Engineer: A loop glutamate, ringed by nanobody side chains, stands out at this site on an RNA-binding S4 domain-containing protein from Alphaproteobacteria.

The target sequence is: MNKPRNMKSESIIDEQRIDNWLFRTRIIKSRAKAQKIIYDGNVKINKIKISKSSAKIKVGDIITLNKINNIIIFSVESFANNRLSAKDAIKLYKEIKTV

The starting nanobody is: QVQLVESGGALVQPGGSLRLSCAASGFTFSDYSMRWYRQAPGKEREWVAAILSDNGATTYEDSVKGRFTISRDDARNTVYLQMNSLKPEDTAVYYCAALKVIYSSSGYYYSGDIHWGQGTQVTVSS

In silico complex, binder last:
Amino acid sequence: MNKPRNMKSESIIDEQRIDNWLFRTRIIKSRAKAQKIIYDGNVKINKIKISKSSAKIKVGDIITLNKINNIIIFSVESFANNRLSAKDAIKLYKEIKTV
Amino acid sequence: QVQLVESGGALVQPGGSLRLSCAASGFTFSDYSMRWYRQAPGKEREWVAAILSDNGATTYEDSVKGRFTISRDDARNTVYLQMNSLKPEDTAVYYCAALKVIYSSSGYYYSGDIHWGQGTQVTVSS
Repeated sequence: MNKPRNMKSESIIDEQRIDNWLFRTRIIKSRAKAQKIIYDGNVKINKIKISKSSAKIKVGDIITLNKINNIIIFSVESFANNRLSAKDAIKLYKEIKTV
Repeated sequence: QVQLVESGGALVQPGGSLRLSCAASGFTFSDYSMRWYRQAPGKEREWVAAILSDNGATTYEDSVKGRFTISRDDARNTVYLQMNSLKPEDTAVYYCAALKVIYSSSGYYYSGDIHWGQGTQVTVSS
């Protein structure tokens, strides 16, 4: 599908803040909740626990999200410039494992 | 079947110029945004320039603005990078990439199927 006439032109997105990515993928319902989960020490990037919501990720990074009753592991497949619909958001990641 | 082949990399002195070429085949060239990336020794690959498929708009990483020019020739299925006023920090393997942008009502995202070339070495040294 060609670019809609009034949509912003493509800009390069080769990395993205983890809090924005968790929000834009709809993995976390709000940016504030994503920031809190990160601050609480419940997110790893490539097996390394992070504390800063501004940490950058790249395509191919492995994200571990530690929830109360399970651990979910995602691979970063792509980036978007905004929060997408549920249909499109699932194309930005691959869920590898739920424990 | 998709192929991107870069050429034109060379050893040049600081202040010199080079023109890189990337010949594409195996896909509808006009449907893809084309990009140049580079990877210096011991560093991660970084974006340098892009030229959009839909309107030919160009964009550049800040450190190359005014020195580098990306262009495309859809009749020859080729993208170019004209590099002027080269500096030692421009030393890297330069990679061509082809990306399909997917537009939706709320934004855009990239297809996960990025096509890469093999790279061409640019060395800027006195």

How do they meet?

Analyst: Every structure and binding effect here is a computed prediction, with no measurement behind it. Numbering runs sequentially along each chain, without an antibody scheme. That glutamate is target E10, and binder R35 forms salt bridges with it and target D14. The binder's CDR3 also reaches a second target stretch, from S78 to L92.

Engineer: What does the substitution G107L do in CDR3?

Analyst: Predicted binding is reduced. G107 only grazes target M7, N81 and L84, and with leucine the nanobody has no reliable placement. The loop may need glycine's small size or backbone freedom.

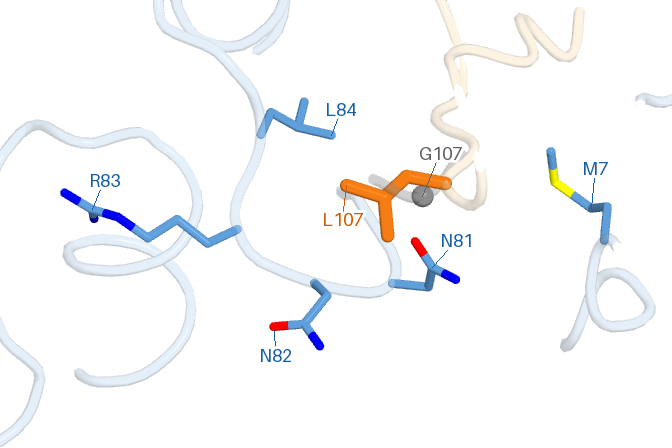
G107L near target M7, N81 and L84, with the old side chain gray, the new one orange and target residues blue. The close-ups each come from a single predicted structure, whose polar contacts are dashed; the discussion ignores those that don't recur across predictions.

Engineer: What about Y103T with Y110M, both in CDR3?

Analyst: That design underperforms the start in silico. Y103 lies against target K3, P4 and M7, while Y110 meets E10 and I13 and hydrogen-bonds to the target backbone at S11 and I13. No convincing complex emerges, and either lost tyrosine could be responsible.

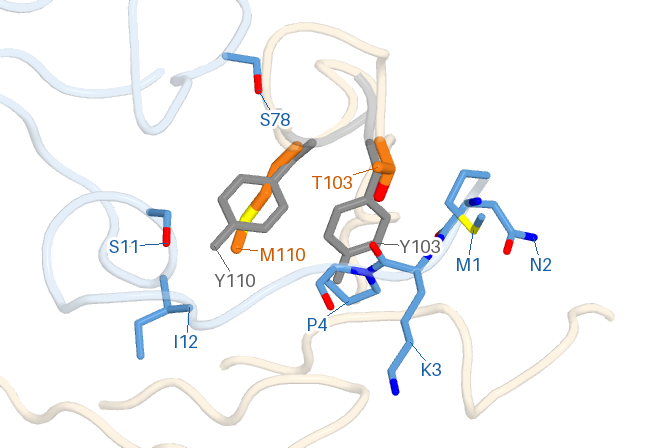
Y103T and Y110M with target K3, P4, S11, I12 and S78.

Engineer: And D54G in CDR2 with Y103S?

Analyst: Together they reduce predicted binding. Both original residues touch target K3, and smaller replacements might not reach it. The new arrangement is too uncertain to confirm that.

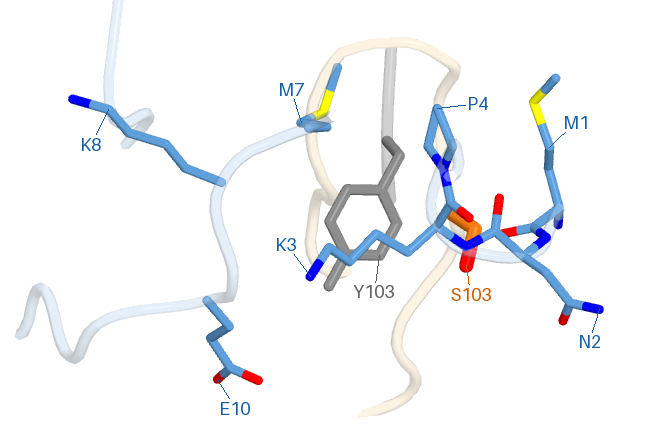
Y103S, overlaid on the earlier design's pose, near target K3, P4 and M7.

Engineer: How does G107V fare?

Analyst: It underperforms the start in silico, leaving no dependable picture of valine's contacts. Leucine and valine both falling short suggests that the turn beside target N81 and L84 takes bulk poorly.

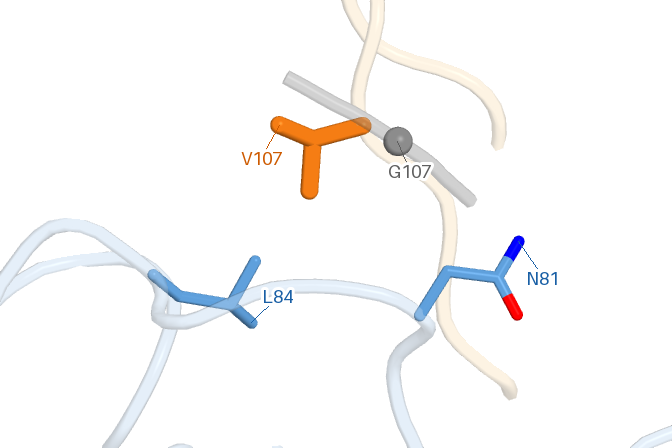
G107V beside target N81 and L84.

Engineer: Suppose CDR3 takes S104F and G112K.

Analyst: Predicted binding is reduced. S104 brushes target M7, L84 and D88, and G112 skims target E77. Such faint contacts don't explain the result, and the variant's position is unresolved.

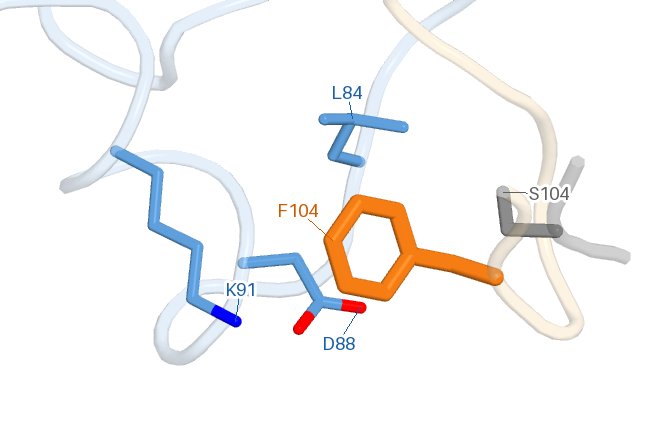
S104F near target L84, D88 and K91.

Engineer: What about Y108F with Y110L in the same loop?

Analyst: The pair underperforms the start in silico. Both tyrosines rest against target E10 and I13 and hydrogen-bond to the S11 backbone. The replacements lack hydroxyls, which may be the cost, but their contacts can't be trusted or their effects separated.

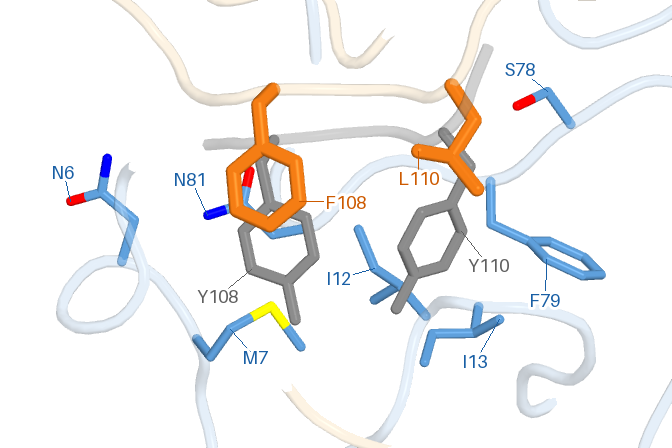
Y108F and Y110L with target M7, I12, I13, F79 and N81.

Engineer: And S104T with Y109F, also in CDR3?

Analyst: Predicted binding is improved, and this design becomes the running best. T104 sits against target D88, which serine only brushes. F109 keeps tyrosine's contacts with target A80, L84, D88, K91 and L92, so this partly hydrophobic patch seems not to need the hydroxyl. Either substitution could supply the gain.

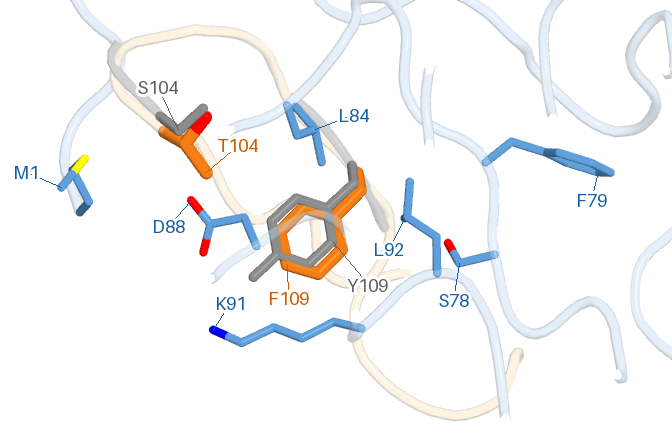
S104T and Y109F with target L84, D88, K91 and L92.

Engineer: With those carried forward, what does Y110R do?

Analyst: It greatly reduces predicted binding. In the running best, Y110 lies against target E10 and hydrogen-bonds to it and the S11 backbone, while its own backbone bonds to target S78. Arginine might seem a natural partner for glutamate, yet no credible complex results. The ring's shape and hydroxyl placement probably matter more than charge.

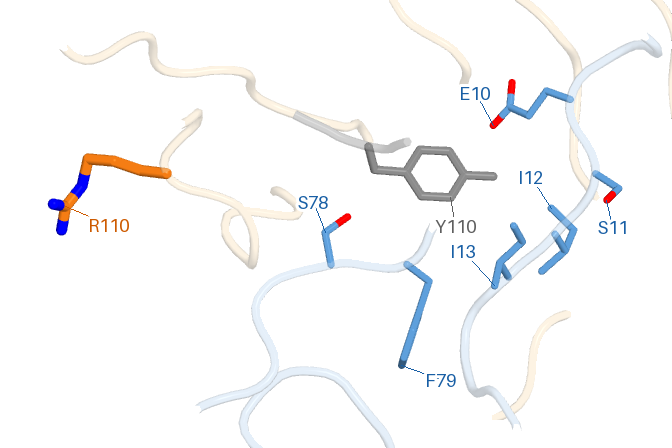
Y110R, overlaid on the earlier design's pose, near target E10, S11 and S78.

Engineer: How about A50W in CDR2 with S106Y in CDR3?

Analyst: In silico, it underperforms the running best by a wide margin. A50 touches target I12, and the S106 backbone hydrogen-bonds to target N82. Either large ring could crowd the interface, though neither can be placed reliably.

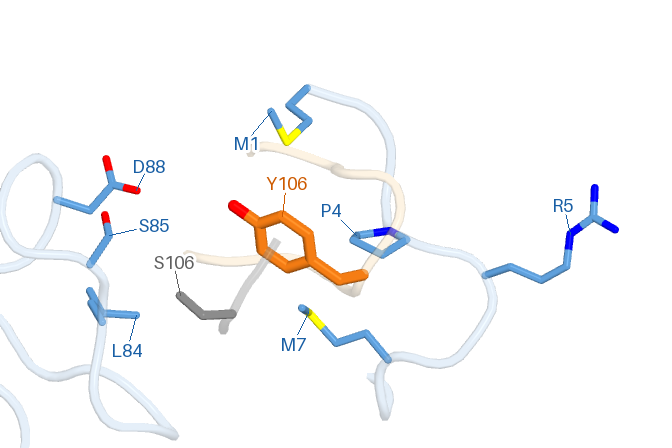
S106Y, overlaid on the earlier design's pose, near target M7, L84 and S85.

Engineer: What happens with S53V and D54R in CDR2?

Analyst: This design outperforms the running best in silico, and both substitutions carry forward. Position 53 has no lasting target contact before or after, and R54 gives up aspartate's salt bridge to target K3 without finding a steady partner. The nanobody shifts: its R35 and Y110 gain hydrogen bonds to the target's I12 backbone, and its W47 meets I13. Binder S33 loses its bond to E10, and binder E44 its salt bridge to K58. The benefit may come indirectly from that repositioning.

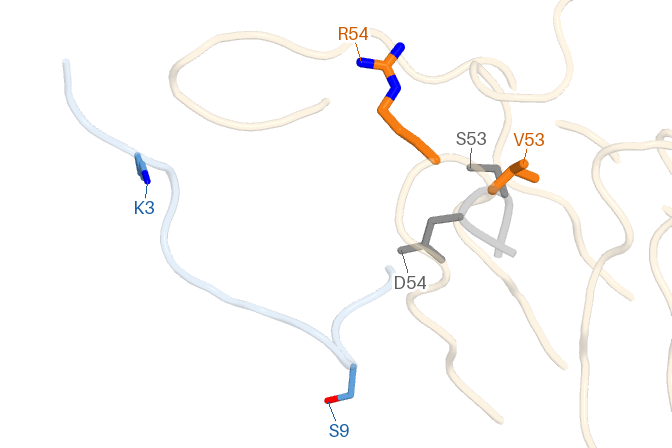
S53V and D54R with target K3 and S9.

Engineer: And L52S with T59H, in that same loop?

Analyst: Predicted binding is sharply reduced. S52 rests against target E10, which leucine only grazes here, while H59 trades threonine's hydrogen bond to the target's S11 backbone for contact with S11 and I12. The nanobody moves, and its Y37 no longer lies against target D14. The lost bond or the shift may outweigh the added contact.

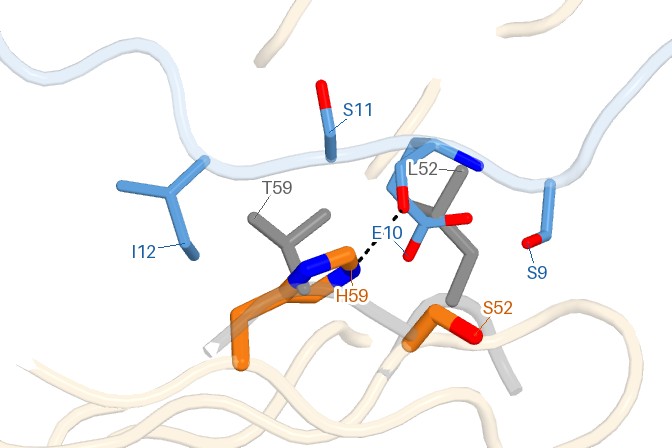
L52S and T59H along target S9, E10, S11 and I12.

Engineer: What does F109W do in CDR3?

Analyst: It improves predicted binding and joins the running best. Tryptophan keeps target A80, L84, K91 and L92 but leaves D88, and its broader ring plausibly covers the nonpolar surface better. Elsewhere, target E10 gains a hydrogen bond from binder S33, a salt bridge from R35 and contact with L52, although R35 releases the target's I12 backbone.

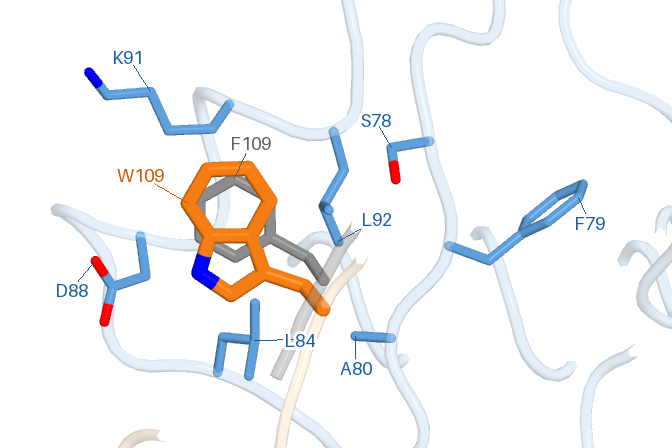
F109W among target A80, L84, D88, K91 and L92.

Engineer: Next door, what about Y108N?

Analyst: That design badly underperforms the running best in silico. Y108 now lies against target M7 and N81 and pairs backbone to backbone with N81. Asparagine hydrogen-bonds to N81 and touches L84, but the M7 contact and backbone pairing disappear as the nanobody shifts. The ring may hold CDR3 in register across both target stretches.

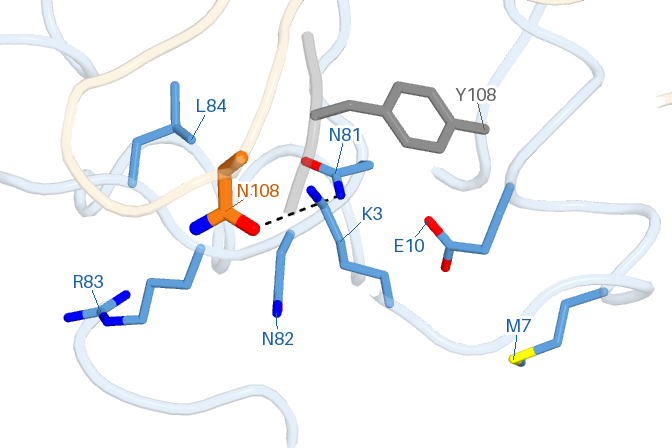
Y108N with target M7, E10, N81 and L84.

Engineer: How does L52N fare in CDR2?

Analyst: Predicted binding is greatly reduced. Leucine sits against target E10, whereas asparagine makes no persistent contact. The binder shifts, and its S33 and R35 lose their bonds to E10. Leucine may steady the glutamate's carbon chain so that its charged tip meets those partners.

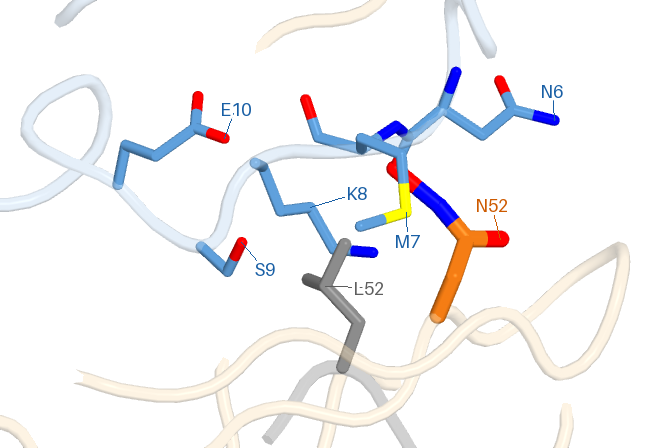
L52N near target M7, K8, S9 and E10.

Engineer: What about G107D with Y108M in CDR3?

Analyst: The pair strongly underperforms the running best in silico. Both original residues lie beside target M7 and N81, and the variant has no trustworthy placement. It removes a glycine and a ring that each appear valuable from single substitutions, so both changes may contribute.

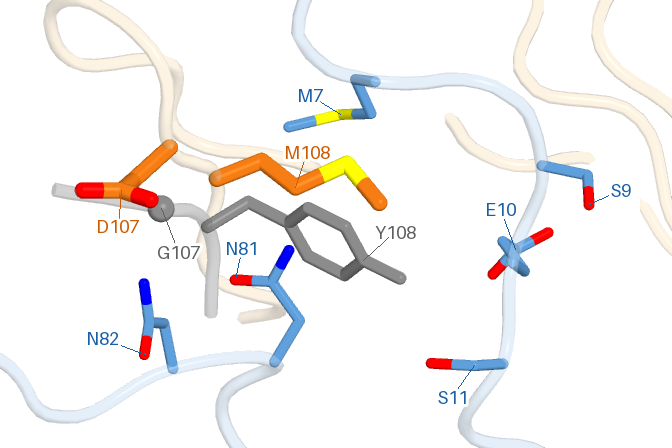
G107D and Y108M, overlaid on the earlier design's pose, near target M7, E10 and N81.

Engineer: And T59Q in CDR2 with T104F in CDR3?

Analyst: They reduce predicted binding by a large margin. T59 now hydrogen-bonds to the target's E10 backbone, and T104 lightly touches target L84 and D88. Glutamine may be too long or phenylalanine too bulky, but the new contacts are too uncertain to tell.

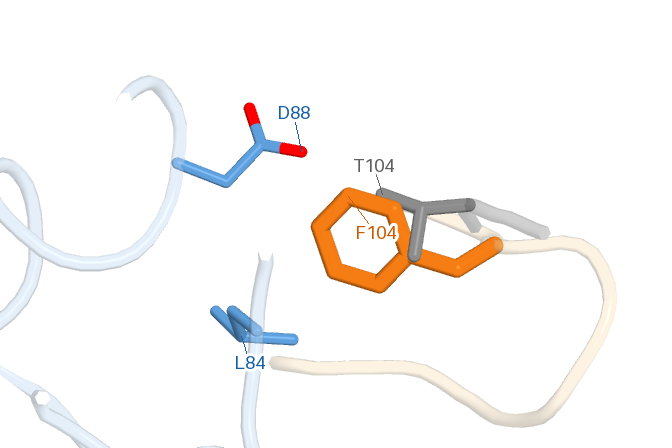
T104F, overlaid on the earlier design's pose, beside target L84 and D88.

Engineer: Which design ranks highest overall?

Analyst: The one carrying S53V, D54R, S104T and Y109W, which far outperforms the start in silico. Its sequence is: QVQLVESGGALVQPGGSLRLSCAASGFTFSDYSMRWYRQAPGKEREWVAAILVRNGATTYEDSVKGRFTISRDDARNTVYLQMNSLKPEDTAVYYCAALKVIYTSSGYWYSGDIHWGQGTQVTVSS

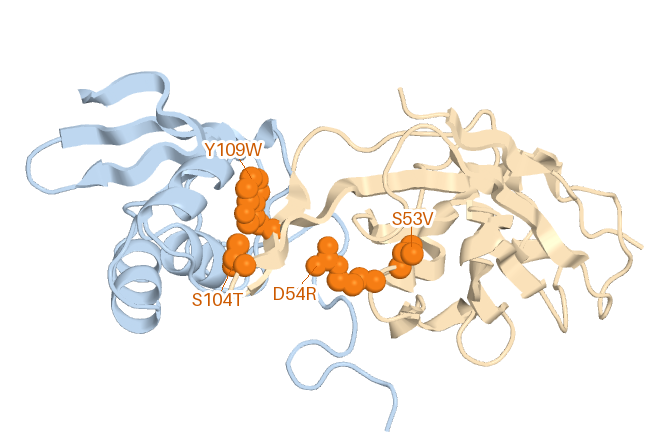
The whole final complex, with the target pale blue, the binder pale orange and side chains that differ from the start as orange spheres.

Engineer: So what does this target want from a binder?

Analyst: The predictions favor an aromatic run in CDR3. Tyrosine at 108 spans target M7 and N81, tryptophan at 109 covers A80, L84, K91 and L92, and tyrosine at 110 links E10 and I12 with S78 and F79.

They also favor partners for the target's acidic loop. In the confidently modelled final interface, binder R35 bridges E10 and D14, binder S33 and Y37 add hydrogen bonds, and nonpolar L52 flanks the glutamate. Short, polar N55 and T59 on the binder bond to the loop's backbone. Of these, only position 52 is varied alone. The binder's V53, R54 and T104 arrive in paired substitutions, so their individual worth is unknown.

The predictions argue against replacing glycine at 107 with bulk, giving up the rings at 108 or 110, or putting asparagine at 52. More tentatively, from paired substitutions, they disfavor shrinking Y103 or enlarging positions 50, 59 and 106, or placing phenylalanine at 104.